# Shaping a minibinder against FliT

The target is the flagellar protein FliT from Aquisalimonas, possibly just one domain of it. Its binding site is mostly helical, with a hydrophobic patch bordered by charged side chains and a short loop.

Target sequence: MTPDDKKQAARRLLGLTEQMLREARKEDWAAVAAMEGQRRELSEALFAEPVPDEAVEVVRRCISELLEIDPELQRLAAAARDEAGDAVRKTQTGKAALSAYRRYSR

Starting minibinder, 74 residues: MSRSAKRQMIRIALELADEVFERLRRRRRRRSDDDDEDDEVRARRAKKAIAAAAERGPGISLDDLLAIIRSGAA

Co-folded model of the target and the binder:
Amino acid sequence: MTPDDKKQAARRLLGLTEQMLREARKEDWAAVAAMEGQRRELSEALFAEPVPDEAVEVVRRCISELLEIDPELQRLAAAARDEAGDAVRKTQTGKAALSAYRRYSR
Amino acid sequence: MSRSAKRQMIRIALELADEVFERLRRRRRRRSDDDDEDDEVRARRAKKAIAAAAERGPGISLDDLLAIIRSGAA
């Protein structure tokens, strides 16, 4: 990847995280799970080779910003998991929320 | 991932851990010494966990490191 490609990848990581939050607020946990997979692939590509010095600050800042978003996403996923515990027998929404929660909590 | 890319990723994760816990300190209004010590312990624990994960071998990912930071900040 060129330095510009590394910067773009970092910005896309942040953009995916922002969209995951929007989808989580709509309770679309299947979409959140799909985007989590995309974010994981992108982060693996970003660090497959060293980030050039020119791009390091952009990369670091984008990851710093997504870390500010993650607590709210984790809170929404946890809340959905608690509600799904009450309704797990009947809804696909509960299954998707559990999957998303496991990925974010590890 | 090359060894230099892994080393760089670890360095970035350590810097982000410091930044996250410093941000938490600033968000708390007028902090007591007890609150400062708790956040400092959390930061130190998170950085120690990042270093330990880095030593365990080749499977470490950015997501693993970010999860450590999130756990310490929660």
């Amino acid at each position: 990847m060129t330095p510009d490609d590394k910067k773009q990848a970092a910005r896309r990581l942040l953009g995916l995280t922002e969209q995951m939050l929007r989808e989580a607020r709509k309770e679309d946990w299947a979409a959140v799970a799909a985007m989590e997979g995309q974010r994981r692939e992108l982060s693996e590509a970003l660090f497959a080779e060293p980030v050039p010095d020119e791009a390091v600050e952009v990369v670091r800042r984008c990851i710093s910003e997504l870390l500010e978003i993650d607590p709210e996403l984790q809170r929404l996923a946890a809340a959905a998991r608690d509600e799904a515990g009450d309704a797990v027998r009947k809804t696909q929404t509960g299954k998707a929320a559990l999957s998303a929660y496991r990925r974010y909590s590890r | 991932m090359s060894r230099s890319a892994k080393r760089q990723m670890i360095r970035i994760a350590l810097e982000l851990a410091d930044e996250v816990f410093e941000r938490l300190r600033r968000r708390r209004r007028r902090r007591s010494d007890d609150d400062d010590e708790d956040d400092e312990v959390r930061a130190r624990r998170a950085k120690k966990a990042i270093a330990a994960a880095a030593e365990r071998g080749p499977g470490i990912s950015l997501d693993d490191l970010l999860a450590i930071i999130r756990s310490g900040a929660a």

Every structure here is computed, and every binding outcome is inferred from those models rather than measured.

At the start, binder helices 1 and 3 cover target Phe47, Ile63 and Leu67, while the binder's N-terminal end lies along the target loop from Ala48 to Val51. Each round edits the binder and is judged against the running best, initially the starting design.

## The target loop and the helix before it

Q: Is the Met1→Leu variant a gain, a loss or neutral for binding?

A: A predicted loss. Binder Met1 rests against target Phe47, whereas leucine meets target Ala48 instead. The shorter, branched side chain may be less able to reach the aromatic ring.

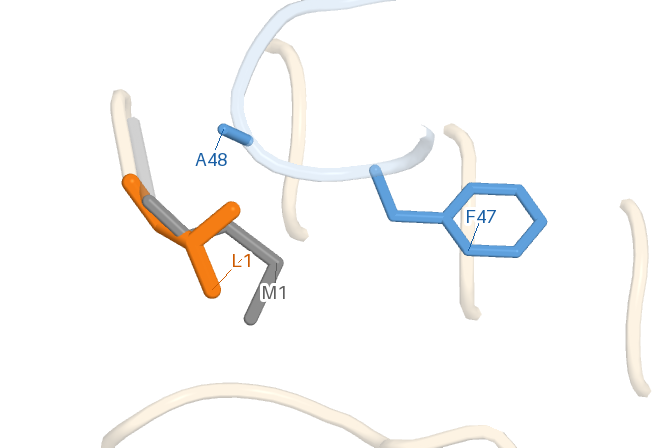
Met1→Leu is shown with the old side chain in gray, the new one in orange, and target Phe47 and Ala48 in blue. The close-ups each come from a single predicted structure, whose polar contacts are dashed; a bond that most other predictions lack is treated as absent in the text.

Q: Is there any binding benefit from Asp63→Met?

A: Yes, a predicted benefit, and this becomes the running best. The aspartate on binder helix 3 only grazes the target, but methionine lies against target Arg39, Arg40 and Ser43. Arginine has a hydrocarbon stem beneath its charged tip, which plausibly suits a flexible, nonpolar partner. Elsewhere, binder Arg70 is no longer near the like charge of target Arg39, and binder Arg23 loses a hydrogen bond to target Ser64.

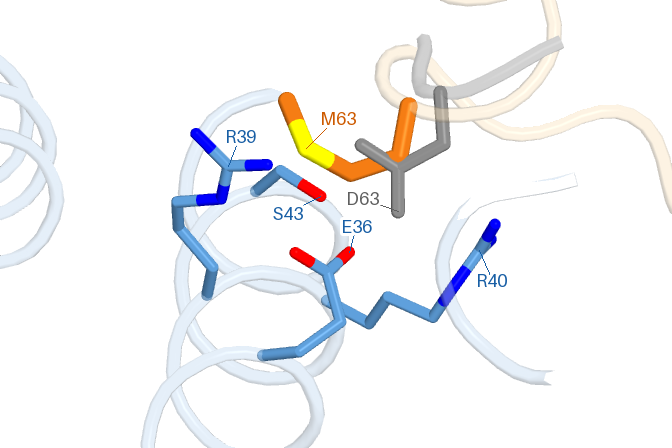
Asp63→Met is shown beside target Glu36, Arg39, Arg40 and Ser43.

Q: If you try Ala5→Lys, what do you anticipate for binding?

A: A large predicted decline. Binder Ala5 tucks against Glu49 and Pro50 in the target loop. Lysine contacts target Phe47 and Ala48 instead, and binder Met1 loses its hold on that phenylalanine. The space beside the loop probably suits a small residue.

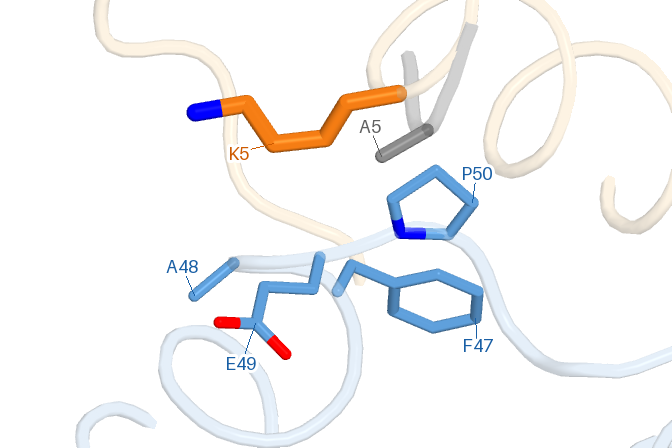
Ala5→Lys appears with target Phe47, Ala48, Glu49 and Pro50.

## The hydrophobic patch and its borders

Q: Is Glu19→Asp/Arg23→Met/Leu62→Phe worth keeping for binding?

A: No, modelled binding declines sharply. Binder Asp19 retains the salt bridge to target Arg60 but not the hydrogen bond to Ser64. Binder Met23 still touches target Glu68 but cannot pair with its charge. Binder Phe62 stays on target Phe47 and Ile63 while leaving Ser43, and binder Ile12 comes off target Phe47. Lost polar bonds and crowding could both contribute, and no single edit can be blamed.

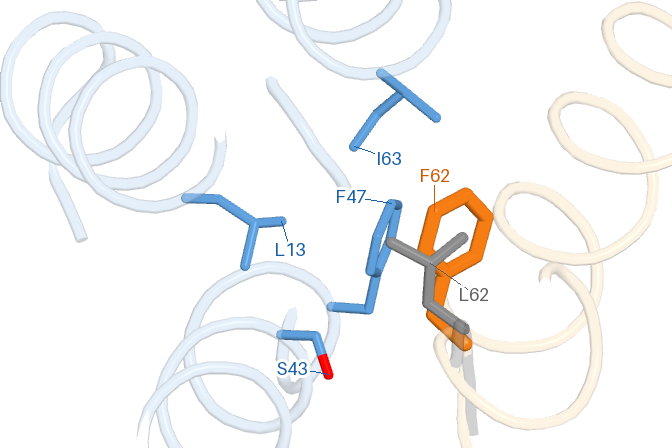
Leu62→Phe is drawn among target Leu13, Ser43, Phe47 and Ile63.

Q: How would you label Ser2→Ile/Ala67→Trp for binding: gain, loss or neutral?

A: A computed loss. Binder position 2 only brushes the target loop with either side chain. Binder Ala67 skims target Ser105 and Arg106, and tryptophan finds no consistent partner. The added hydrophobic bulk thus makes no new packing, while binder Met1 slips off target Phe47. These small changes leave the cause uncertain.

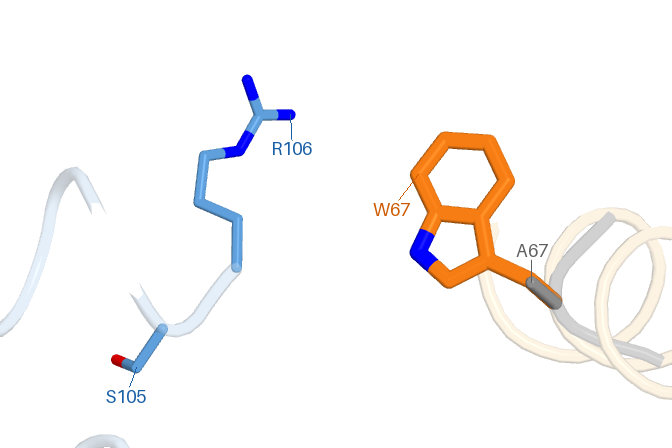
Ala67→Trp is shown with target Ser105 and Arg106.

Q: Does binding benefit from Leu16→Glu/Asp64→Ile/Arg70→Glu?

A: No, it is a severe predicted liability, and the binder can no longer be placed reliably, so only the old contacts offer clues. Binder Leu16 sits on target Ile63, Ser64 and Leu67, while binder Asp64 and Arg70 form salt bridges with target Arg40 and Asp70, respectively. The edits would put a charge against the hydrophobic patch, remove one bridge and turn the other into a repulsion. Any of these could matter.

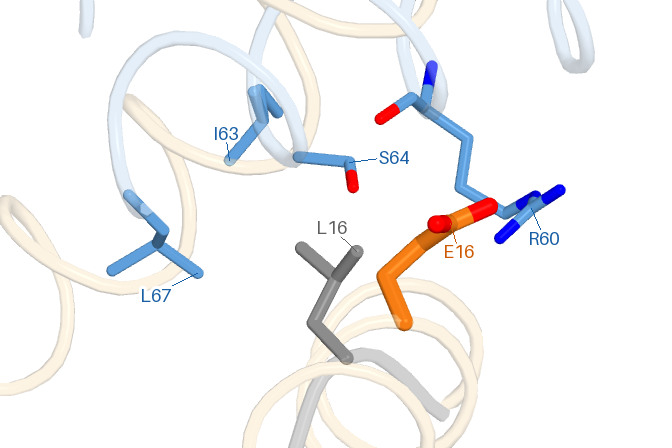
Leu16→Glu, with the variant laid onto the earlier design's pose, appears beside target Arg60, Ile63, Ser64 and Leu67.

Q: What would you expect for binding from Glu19→Asp alone?

A: Essentially no predicted change, and the edit is not carried forward. The shorter acid still pairs with target Arg60 but loses the hydrogen bond to target Ser64, which therefore seems dispensable. The earlier decline that included this edit more likely comes from its companions, or from the combination.

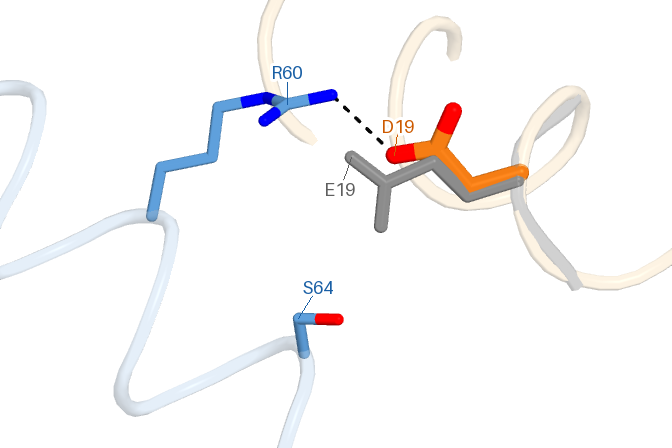
Glu19→Asp is drawn with target Arg60 and Ser64.

## The face of binder helix 3

Q: If Leu62→Pro is adopted, is it worth keeping?

A: No, predicted binding declines. Binder Leu62 spans target Ser43, Phe47 and Ile63. Proline keeps the first two but trades Ile63 for Glu44, and binder Met1 and Ile12 both lose target Phe47. Binder Arg23 regains its hydrogen bond to target Ser64, apparently too little to offset the thinner hydrophobic packing.

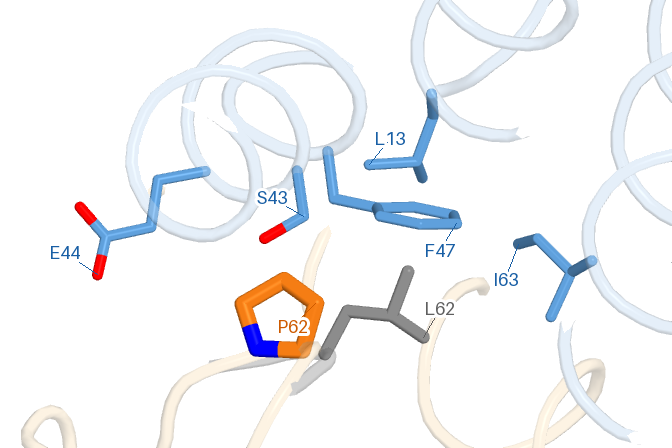
Leu62→Pro is shown among target Ser43, Glu44, Phe47 and Ile63.

Q: Does Ala5→Leu/Met63→Asp/Leu66→Val count as a gain, a loss or neutral?

A: A large predicted loss, with no trustworthy placement of the binder. The edits enlarge the residue facing target Glu49 and Pro50, reverse the helpful methionine edit, and shorten the side chain resting on target Ile63 and Leu67. Each is a plausible cost, but their shares cannot be separated.

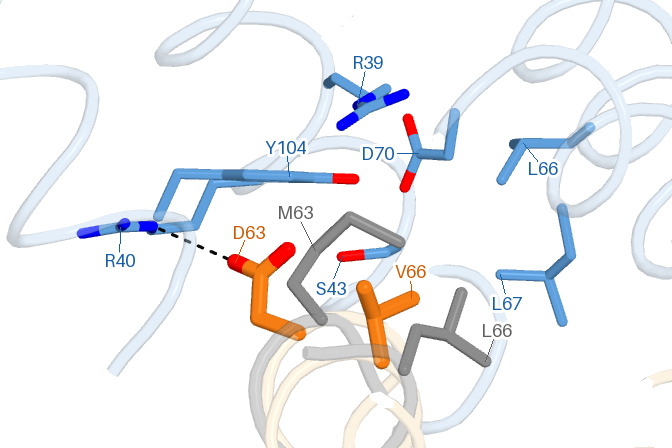
Met63→Asp/Leu66→Val appears with target residues including Arg39, Arg40, Ser43 and Leu67.

Q: Does Met63→Tyr bring any binding benefit?

A: None; it is a modelled liability. Tyrosine keeps contact with target Arg39 and Arg40, adds Glu36 and hydrogen-bonds to Arg39, but leaves Ser43. Target Arg40 loses its hydrogen bond with binder Ser61 and its salt bridge with binder Asp64, and binder Arg70 again nears target Arg39. The ring seems to cost its neighbours more than it adds.

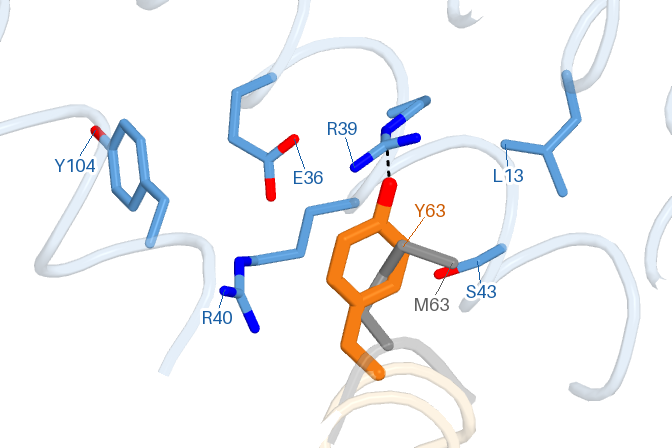
Met63→Tyr is drawn beside target Glu36, Arg39, Arg40 and Ser43.

Q: If you try Leu66→Phe, how do you expect binding to respond?

A: With a steep predicted decline. Binder Leu66 nestles against target Ile63 and Leu67, and phenylalanine touches both plus the target's own Leu66. The contacts alone do not explain the result, though a rigid ring may fit poorly where leucine sits comfortably.

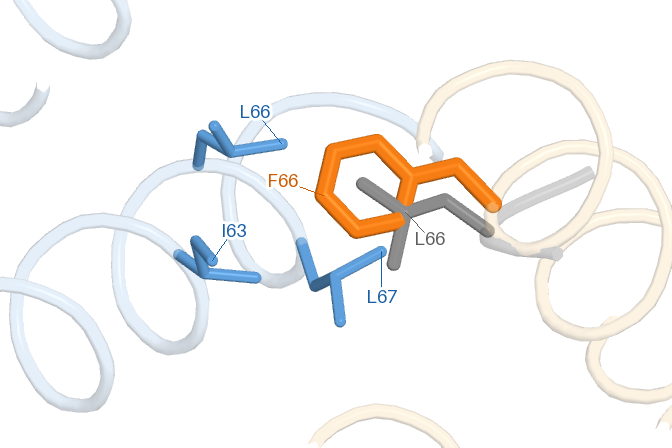
Binder Leu66→Phe is shown against target Ile63, Leu66 and Leu67.

## The polar rim and positions beyond it

Q: Would Glu19→Asp/Ala43→Lys/Ser61→Gln be worth keeping?

A: Yes, predicted binding improves, and all three edits enter the running best. Binder Asp19 now has no lasting target contact, binder Lys43 on helix 2 makes none either, and binder Gln61 preserves the hydrogen bond to target Arg40. The new contacts arise elsewhere: binder Arg23 hydrogen-bonds to target Ser64, and binder Arg27 pairs with target Glu68. Helix 1 may settle more favorably, but no one edit can take the credit.

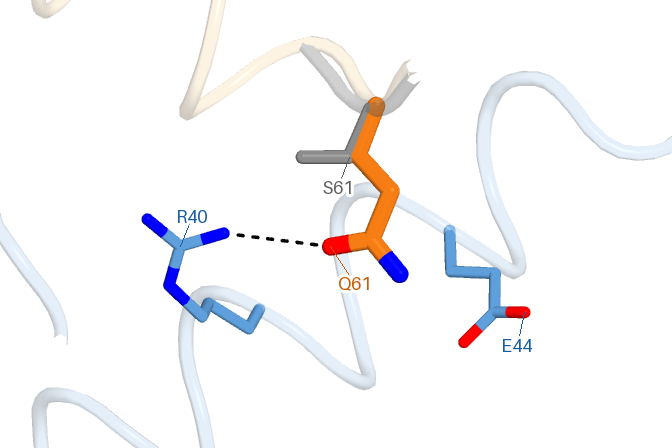
Ser61→Gln appears with target Arg40 and Glu44.

Q: Is Ser4→Val/Leu16→Asn/Ala67→Asn a gain, a loss or neutral for binding?

A: Neutral in the prediction, so the running best stands. Binder Val4 sits more firmly on target Pro50, and binder Asn67 only grazes target Arg40. Binder Asn16 keeps leucine's contacts with target Ile63, Ser64 and Leu67 and adds a hydrogen bond to the Ser64 backbone. However, binder Glu15 loses its salt bridge to target Arg60, and binder Gln61 its hydrogen bond to target Arg40. Gains and losses may cancel.

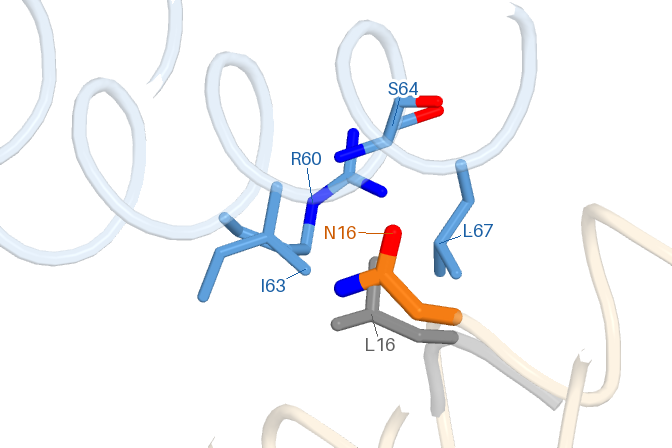
Leu16→Asn is drawn with target Arg60, Ile63, Ser64 and Leu67.

Q: Is there a binding benefit from Glu40→Arg/Gly57→Asn?

A: Yes, a computed benefit, and the pair joins the running best. Neither position, one on binder helix 2 and one in a loop, steadily touches the target before or after. Binder Gln61 exchanges its hydrogen bond to target Arg40 for packing against target Glu44, which hardly explains the gain. An indirect effect on the binder's shape or charge is possible.

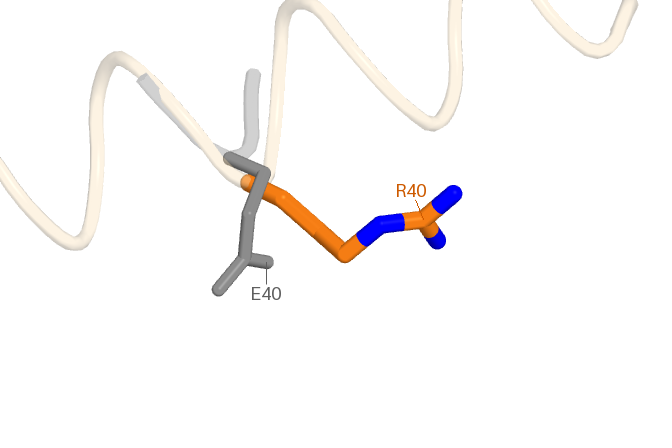
Glu40→Arg is shown with no target residue near enough to draw.

Q: What binding outcome do you anticipate from Glu15→Met/Arg23→Ala?

A: Essentially no modelled change, and the edits are left behind. Binder Met15 replaces a salt bridge to target Arg60 with packing. Binder Ala23 gives up arginine's bonds to target Ser64 and Glu68, while binder Asp19 picks up a hydrogen bond to that serine. These rim interactions appear replaceable, perhaps because water competes for them.

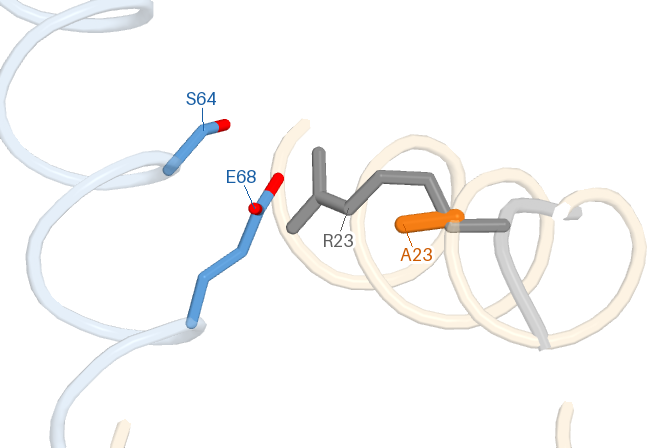
Arg23→Ala appears beside target Ser64 and Glu68.

Q: Is Ala67→Trp on its own worth keeping?

A: Not especially; predicted binding barely changes, and the running best stays. Alanine and tryptophan both lean on target Arg106, so the extra bulk seems to add little. Binder Met1 also leaves target Phe47, suggesting that losing this contact is not always costly.

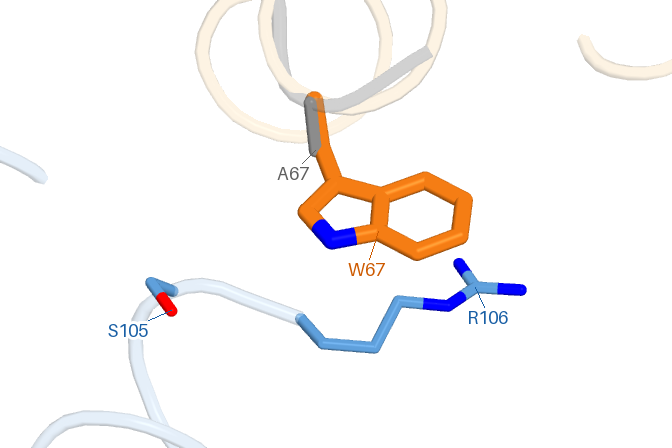
Ala67→Trp is drawn near target Ser105 and Arg106.

## The interface as a whole

The overall best design carries Glu19→Asp/Glu40→Arg/Ala43→Lys/Gly57→Asn/Ser61→Gln/Asp63→Met. It is predicted to bind far better than the start, and its interface is modelled with confidence.

Final sequence: MSRSAKRQMIRIALELADDVFERLRRRRRRRSDDDDEDDRVRKRRAKKAIAAAAERNPGIQLMDLLAIIRSGAA

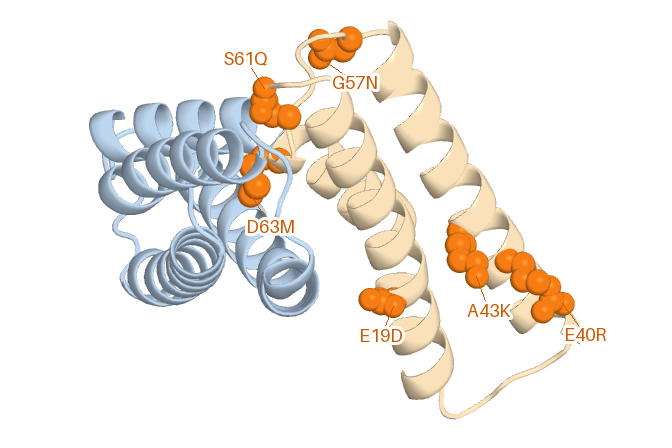
The final complex shows the target in pale blue, the binder in pale orange, and side chains that differ from the start as orange spheres.

The predictions favor nonaromatic, hydrophobic cover over target Phe47, Ile63 and Leu67, supplied by binder Met1, Met9, Ile12, Leu16, Val20, Leu62 and Leu66. Leucine fares best among the residues tried at binder positions 62 and 66, while position 16 tolerates uncharged asparagine in one combination. Beside the target loop, the models favor a small binder Ala5, with binder Gln8 bonding to the backbone of target Val51. At binder position 63, flexible methionine beats both aspartate and tyrosine.

Around this core, the favored design pairs binder Asp64 with target Arg40 and binder Arg70 with target Asp70, though neither bridge is tested alone. The bridges from binder Glu15 and Arg23 look more negotiable, and positions outside the interface are worth exploring. The predictions argue against lysine at binder position 5, proline at 62 and phenylalanine at 66. Less certainly, because the edits come in groups, they also disfavor phenylalanine at 62 and acids at 16 and 70.